# Reshaping a minibinder for Gemella thioredoxin

The target was thioredoxin from Gemella, one of a family of small proteins that reduce disulfide bonds.

Target sequence: MREITDKEFFELSKTDSVKVFDFWAPWCGPCRMLAPVLEEVAGEFSNIEFYKVNVDENQEAAGEFGIMSIPTLLIMKNGEVLEEKTGYQPKEALVELLSKF

Starting minibinder, 94 residues: RRLREPITREDLLRILGRFVRLRQAYPEGEAGYKLVFGRMQAARILAAYERSGSLRPADRRYAFKYDRLLARLAAAAGVDDDDISDEEIERALQ

Predicted complex (target, then binder):
């Protein structure tokens, strides 16, 4: 999955396709456990783009969207938050959630 | 003492020191991660405040959310966070 900056996040989140943004940090064990699950899920949803935002280096997007813990997934389209999930998520939960889009 | 408007530079420094103090009571786990992340965000907010002299609405909301979180964690750990030291604030800025 592609790592992006705050600037790229603000640009991509406003586009017309459904996107998933994984807010994470290297020191966060549950964040590292979530990454391979997201890669697997991304392979099942060709209409959905998946990105990672490293909050150690990119803090403005998390601040703007009121994120208080990691990992956090924001599902966005046209500048709007469609869903927000905090904490580790198993593959089955993510597939069910994303099937709605 | 709870955060009130108008939010001052001193208020933001105190929030940073509270993160440092409470991190010692919550060194690991979910609370520990929230305290590390919260300190990073509070430092960003202070730096932005120092550059512009004001807080964006989102950052003002964050400050109140963090004040509330810190109060809950302090109470749960039996930690008094009213008397934050200059040393704790300086450590938070490192």
């Amino acid at each position: 999955m592609r790592e992006i900056t705050d600037k790229e996040f603000f640009e991509l989140s406003k586009t017309d396709s459904v996107k998933v943004f994984d807010f994470w940090a290297p020191w966060c064990g549950p964040c590292r456990m979530l990454a391979p699950v997201l890669e697997e899920v991304a392979g099942e949803f060709s209409n959905i783009e998946f990105y990672k935002v490293n909050v150690d280096e990119n803090q403005e997007a998390a601040g703007e969207f009121g994120i208080m813990s990691i990992p956090t997934l924001l599902i966005m389209k046209n500048g709007e938050v469609l869903e927000e999930k905090t904490g580790y998520q198993p593959k089955e939960a993510l597939v069910e959630l994303l099937s709605k889009f | 003492r709870r955060l009130r408007e108008p939010i001052t530079r001193e208020d933001l420094l105190r929030i940073l020191g509270r993160f440092v103090r409470l991190r010692q009571a919550y060194p690991e786990g979910e609370a520990g991660y929230k305290l590390v992340f919260g300190r990073m965000q509070a430092a960003r907010i202070l730096a932005a405040y120092e550059r512009s002299g004001s807080l964006r609405p989102a950052d003002r909301r964050y400050a109140f959310k963090y004040d509330r979180l810190l109060a809950r964690l302090a109470a749960a750990a039996g930690v008094d966070d009213d008397d934050i030291s200059d040393e704790e604030i300086e450590r938070a800025l490192q």

The target's site included Trp27, Cys28 and Pro30, the loop residues Val55 and Asp56, a helical stretch from Gln59 to Glu64, and a loop from Gly66 to Ile70. The binder faced it mainly with its second and third helices.

All structures and binding outcomes here were computed, not measured. Each step made one swap in the binder and compared it with the reference, the best design up to that point.

## Methionine 40 to glutamine

The binder's Met40, in helix 2, rested against the target's Asp56 and Gln59. With glutamine, predicted binding was lower. The variant could not be placed reliably, but a polar amide may have been a poor substitute for methionine's flexible, nonpolar chain.

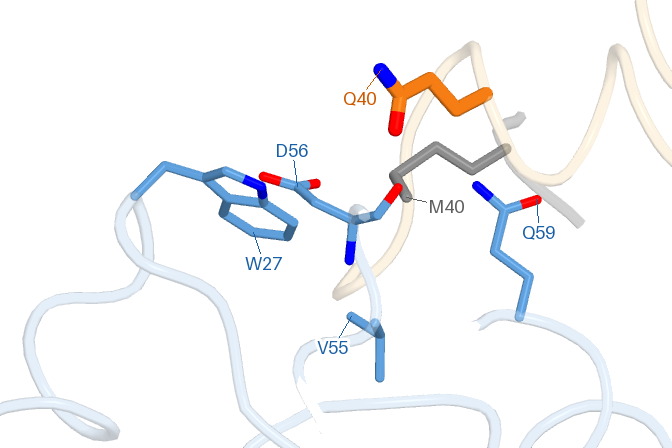
Methionine 40 (gray) to glutamine (orange), overlaid on the reference pose, with the target's Asp56 and Gln59 in blue. Here and below, any dashes link polar atoms that lie close in one sampled model; the text follows the consensus of the predictions, so the two can differ.

## Tyrosine 33 to glutamate

Tyr33, in helix 2, covered the target's Trp27, Cys28 and Pro30. The predicted outcome of glutamate was about the same affinity, and the reference stayed. The pose was uncertain, though the tie hinted that the ring was dispensable.

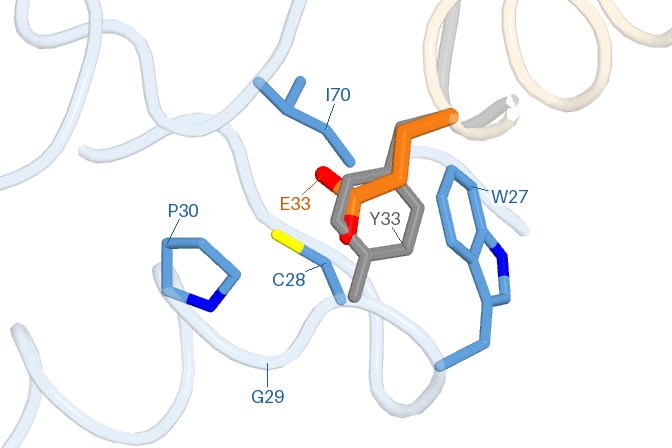
Tyrosine 33 to glutamate, beside the target's Trp27, Cys28 and Pro30.

## Arginine 44 to glutamate

Arg44, further along helix 2, leaned on the target's Gln59. Grafting in glutamate loosened the modelled grip. No dependable pose emerged, but a negative charge near the target's Glu60 could have been repelled.

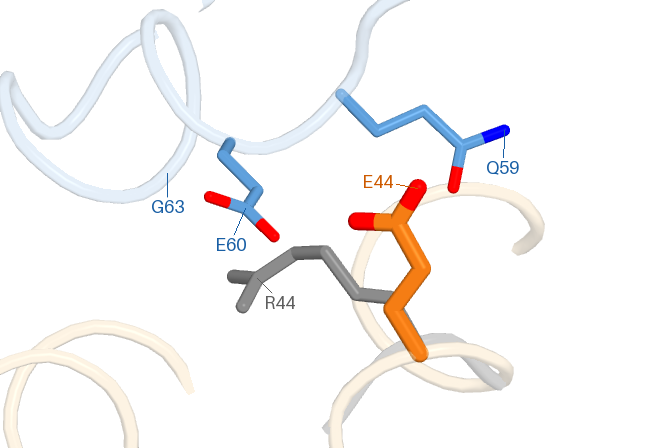
Arginine 44 to glutamate, overlaid on the reference pose near the target's Gln59 and Glu60.

## Methionine 40 to lysine

Next came lysine in place of Met40, which touched the target's Asp56 and Gln59. It hurt predicted binding and left the pose unresolved. A positive charge might have paired with Asp56, yet as with glutamine, a polar tip seemed unwelcome.

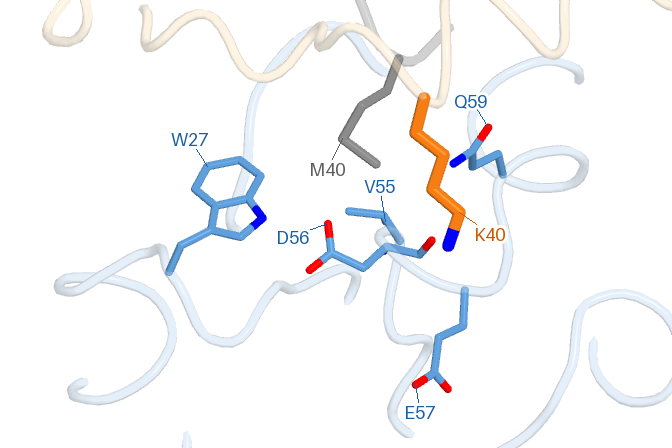
Methionine 40 to lysine, overlaid on the reference pose near the target's Asp56 and Gln59.

## Leucine 69 to glutamate

Leu69, in the binder's helix 3, lay against the target's Met68. The predicted effect of glutamate was neither stronger nor weaker binding, so leucine stayed. Glu69 still touched Met68, suggesting that this contact did not need a fully nonpolar side chain.

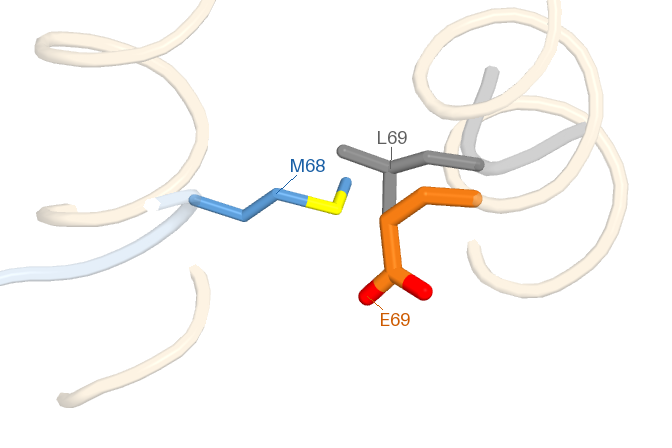
Leucine 69 to glutamate, beside the target's Met68.

## Phenylalanine 37 to aspartate

Phe37, in helix 2, nestled among the target's Val55, Ala62, Ile67 and Met68. For the aspartate variant, computed affinity fell. Its placement was unreliable, but stripping water from a charge to set it in such a greasy patch was probably costly.

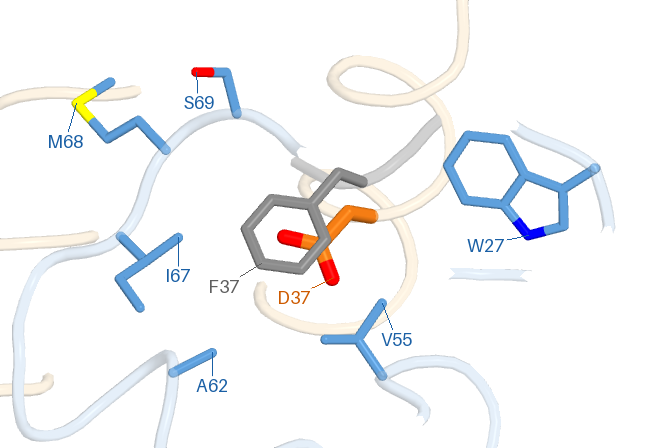
Phenylalanine 37 to aspartate, overlaid on the reference pose among the target's Val55, Ala62, Ile67 and Met68.

## Arginine 44 to lysine

This swap kept the positive charge of Arg44, the neighbor of the target's Gln59. Predicted binding was lower, and the pose was doubtful. Charge alone apparently fell short, perhaps because lysine lacks arginine's reach and its flat, hydrogen-bonding guanidinium group.

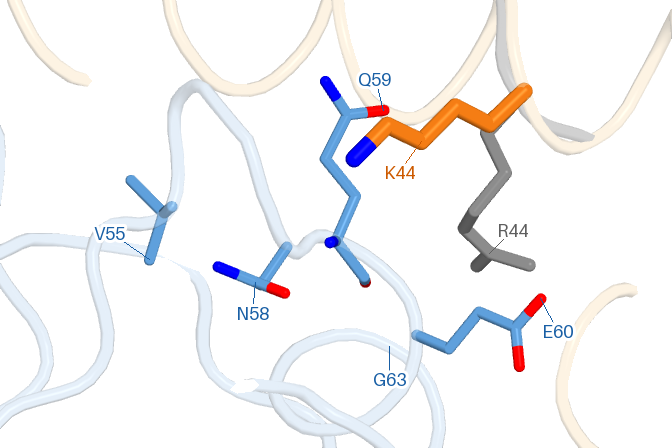
Arginine 44 to lysine, overlaid on the reference pose near the target's Gln59 and Glu60.

## Arginine 44 to methionine

Methionine offered a long, uncharged chain where Arg44 met the target's Gln59. The prediction was a loss of affinity, with no trustworthy pose. A long chain without arginine's tip did not seem to suffice either.

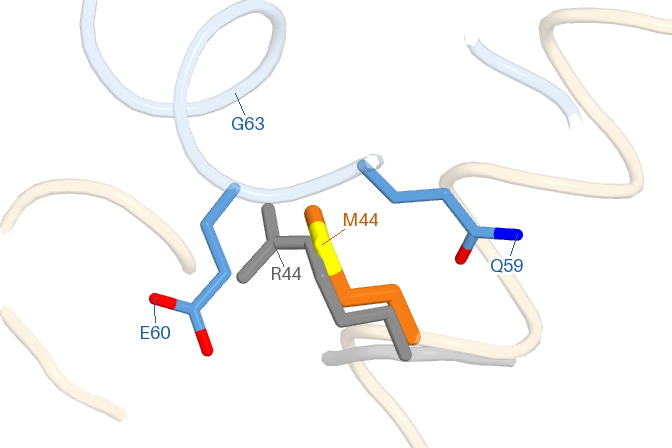
Arginine 44 to methionine, overlaid on the reference pose near the target's Gln59 and Glu60.

## Tyrosine 62 to methionine

The binder's Tyr62, in helix 3, hydrogen-bonded to the backbone of the target's Ala62 and Ile67, and touched both along with Gly63 and Gly66. Putting methionine there improved the modelled grip, and this design became the reference.

Met62 lost the hydrogen bonds and met only the two glycines, so the contacts did not explain the gain. Possibly a flexible chain settled more easily than a rigid ring against the backbone that glycines leave exposed.

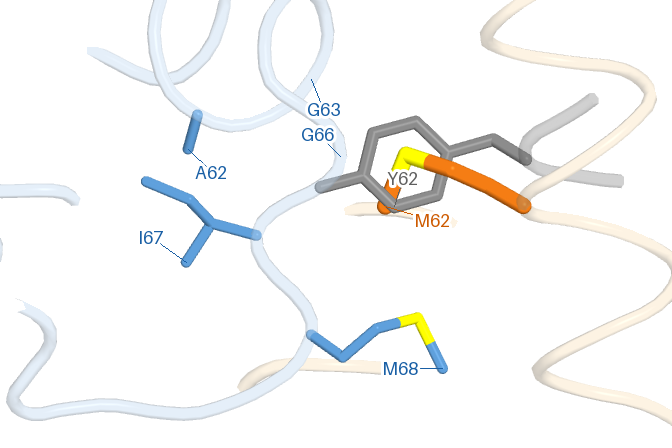
Tyrosine 62 to methionine, beside the target's Ala62, Gly63, Gly66 and Ile67.

## Glutamine 41 to histidine

Consider Gln41, in helix 2, which hydrogen-bonded to the backbone of the target's Gln59. Histidine hurt predicted binding badly, and the variant could not be positioned with confidence. Backbone hydrogen bonds demand the right distance and angle, which a shorter, stiffer side chain may have missed.

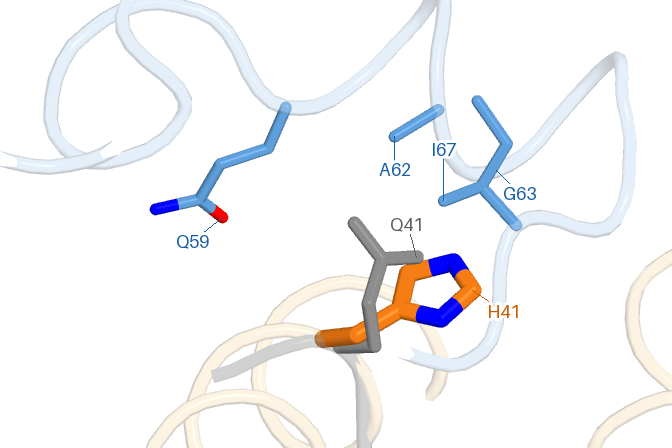
Glutamine 41 to histidine, overlaid on the reference pose near the target's Gln59.

## Phenylalanine 37 to leucine

In the current reference, Phe37 touched the target's Val55, Ala62, Ile67, Met68 and Ile70. The expected effect of leucine was stronger binding, and it joined Met62 in the reference. Leu37 met Val55, Met68 and Ser69. It stayed nonpolar, unlike aspartate, and perhaps fitted the patch more comfortably than the bulky ring.

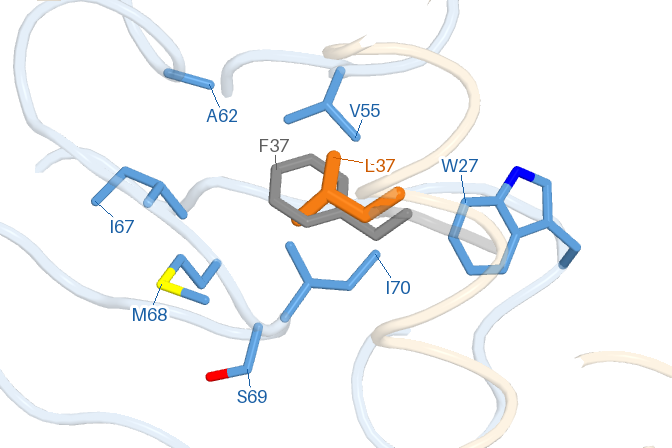
Phenylalanine 37 to leucine, among the target's Val55, Ile67, Met68, Ser69 and Ile70.

## Arginine 44 to serine

By now Arg44 both touched the target's Gln59 and formed a salt bridge with Glu60. For the serine variant, computed affinity fell sharply. The pose was uncertain, but such a small, neutral side chain could presumably supply neither the reach nor the charge pairing.

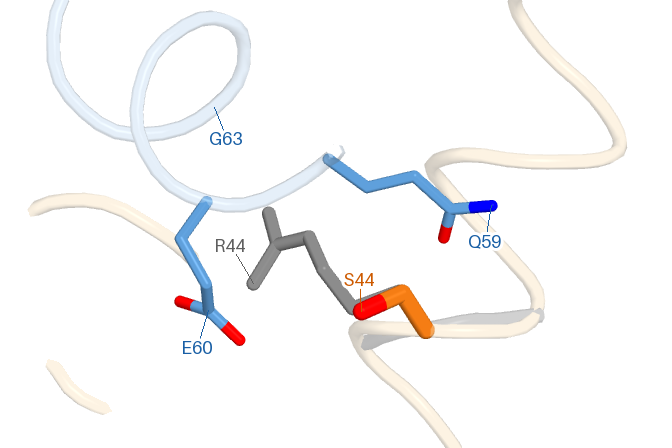
Arginine 44 to serine, overlaid on the reference pose near the target's Gln59 and Glu60.

## Leucine 37 to methionine

Leu37 sat against the target's Val55, Met68 and Ser69. With methionine, predicted binding was lower. Met37 kept those partners and added Ile67 and Ile70. As with phenylalanine, touching more of the patch brought no advantage, which suggested that compact shape mattered more than reach.

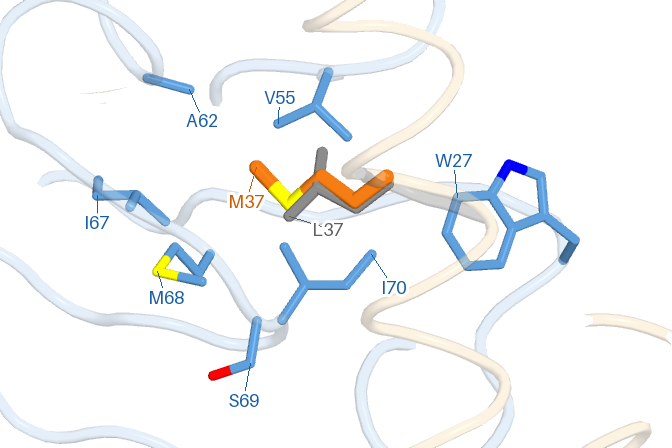
Leucine 37 to methionine, among the target's Val55, Ile67, Met68, Ser69 and Ile70.

## Lysine 34 to proline

Lys34, in helix 2, rested on the target's Ser69. The predicted outcome of proline was a large loss of affinity. Pro34 only grazed Met68 and Ser69. Proline lacks the backbone amide hydrogen that helices rely on, so it may also have distorted this central binding helix.

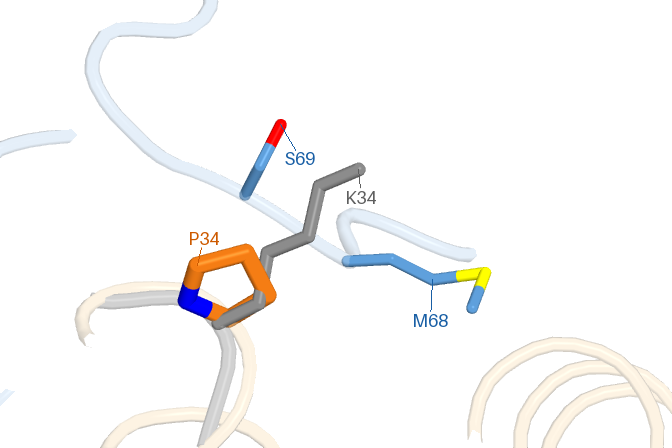
Lysine 34 to proline, beside the target's Met68 and Ser69.

## Tyrosine 33 to aspartate

Tyr33 still spanned the target's Trp27, Cys28 and Pro30. Grafting in aspartate tightened the modelled grip, and it joined Met62 and Leu37 in the reference.

Asp33 touched only Trp27, leaving the gain unexplained by contacts. Since glutamate had merely tied with tyrosine in the starting design, aspartate's shortness may have mattered more than its charge.

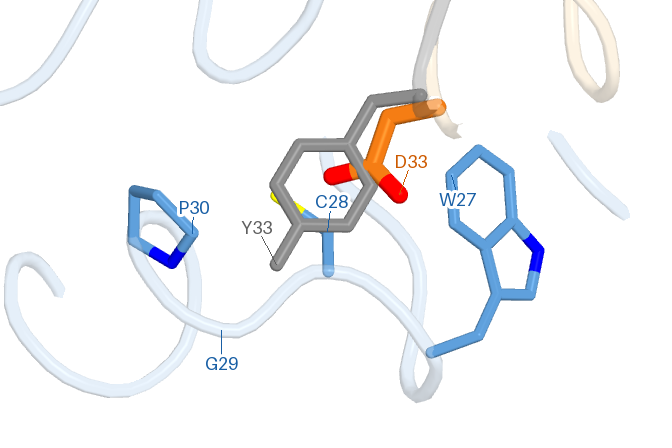
Tyrosine 33 to aspartate, beside the target's Trp27, Cys28 and Pro30.

## Aspartate 33 to glutamate

This step added one methylene group to Asp33, which touched the target's Trp27. The swap hurt predicted binding. Glu33 had the same charge and the same partner, again pointing to length as the likely difference.

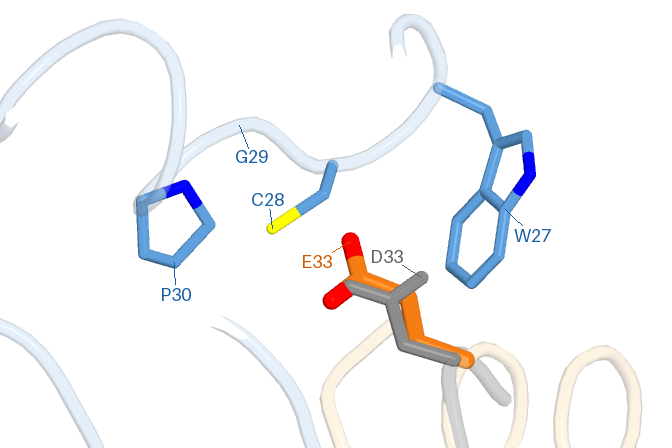
Aspartate 33 to glutamate, beside the target's Trp27.

## Leucine 37 to isoleucine

Isoleucine rearranged the atoms of Leu37, which met the target's Val55, Met68 and Ser69. Its predicted effect was weaker binding. Ile37 kept Met68 and Ser69 but traded Val55 for Trp27 and Ile70, while the binder's Met40 lost touch with the target's Gln59. Branching closer to the backbone may have shifted how the helix sat.

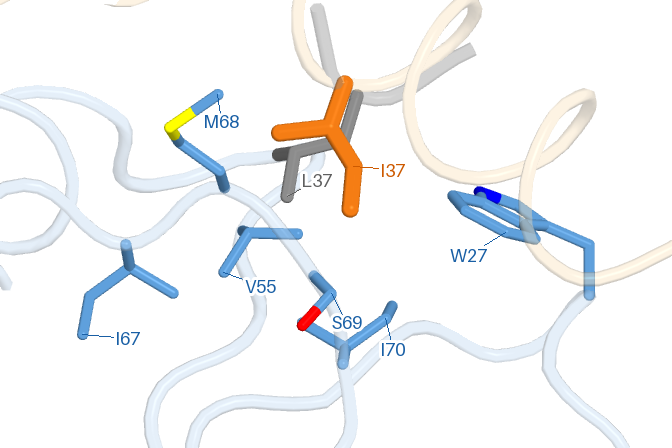
Leucine 37 to isoleucine, among the target's Trp27, Val55, Met68, Ser69 and Ile70.

## Lysine 34 to isoleucine

Lys34 lay against the target's Ser69. For the isoleucine variant, computed affinity stayed about level, and lysine was retained. Ile34 also touched Ser69, so proline's penalty probably came from its shape or backbone effects rather than the missing charge.

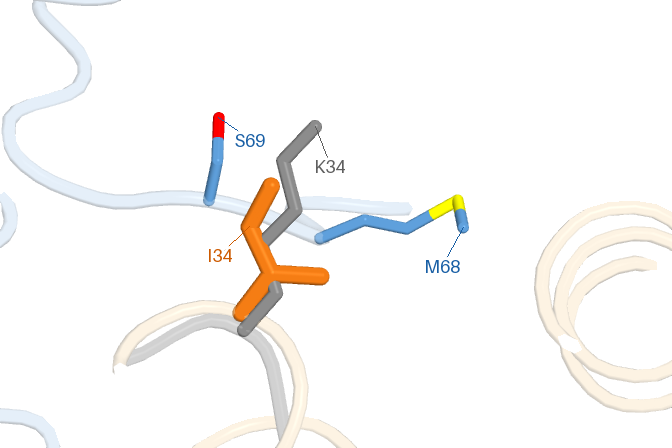
Lysine 34 to isoleucine, beside the target's Met68 and Ser69.

## Methionine 40 to phenylalanine

Met40 bridged the target's Asp56 and Gln59. With phenylalanine, predicted binding was far lower. Phe40 touched Asp56 but no longer Gln59. Taken with glutamine and lysine, this suggested that the spot suited a chain that was both nonpolar and slender.

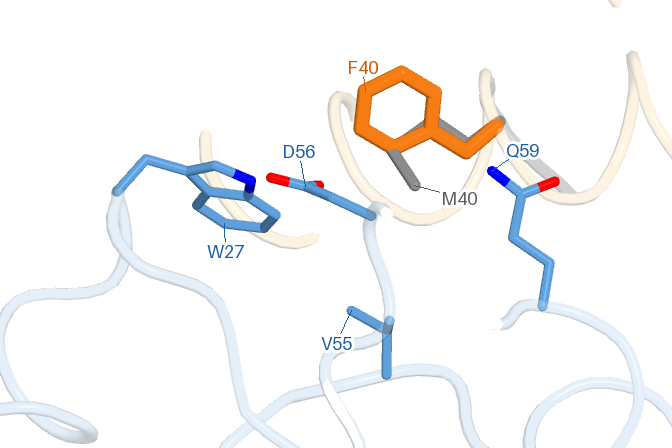
Methionine 40 to phenylalanine, beside the target's Asp56 and Gln59.

## The final design

The best design carried three swaps: tyrosine 62 to methionine, phenylalanine 37 to leucine and tyrosine 33 to aspartate. It was predicted to bind far better than the starting design, and its interface was modelled with confidence.

Final sequence: RRLREPITREDLLRILGRFVRLRQAYPEGEAGDKLVLGRMQAARILAAYERSGSLRPADRRMAFKYDRLLARLAAAAGVDDDDISDEEIERALQ

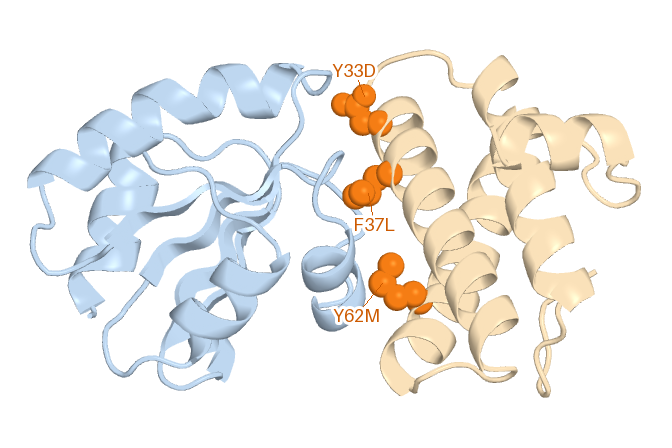
The final complex, with the target in pale blue, the binder in pale orange and the swapped side chains at 33, 37 and 62 as orange spheres.

## What this target wants from a binder

The predictions favored an interface carried by helix 2, especially binder positions 37, 40, 41 and 44. They preferred compact, nonpolar leucine at 37, against the target's Val55, Met68 and Ser69, and slender methionine at 40, against Asp56 and Gln59. Glutamine at 41 supplied a hydrogen bond to the backbone of Gln59, and arginine at 44 paired with Glu60, outdoing every replacement tried.

Around that core, they favored a short aspartate at 33 beside the target's Trp27 and a flexible methionine at 62 over Gly63 and Gly66. Position 34 tolerated isoleucine, and 69 tolerated glutamate. The binder's Arg56 formed salt bridges with the target's Glu60 and Glu64, and its Val36, Ala58, Lys65 and Tyr66 added contacts, but none of these was tested.

The predictions argued against proline at 34, aspartate at 37, polar or aromatic replacements at 40, histidine at 41 and giving up arginine at 44. They also warned against chasing contacts for their own sake, since each retained swap replaced an aromatic ring with a smaller side chain that touched less of the target.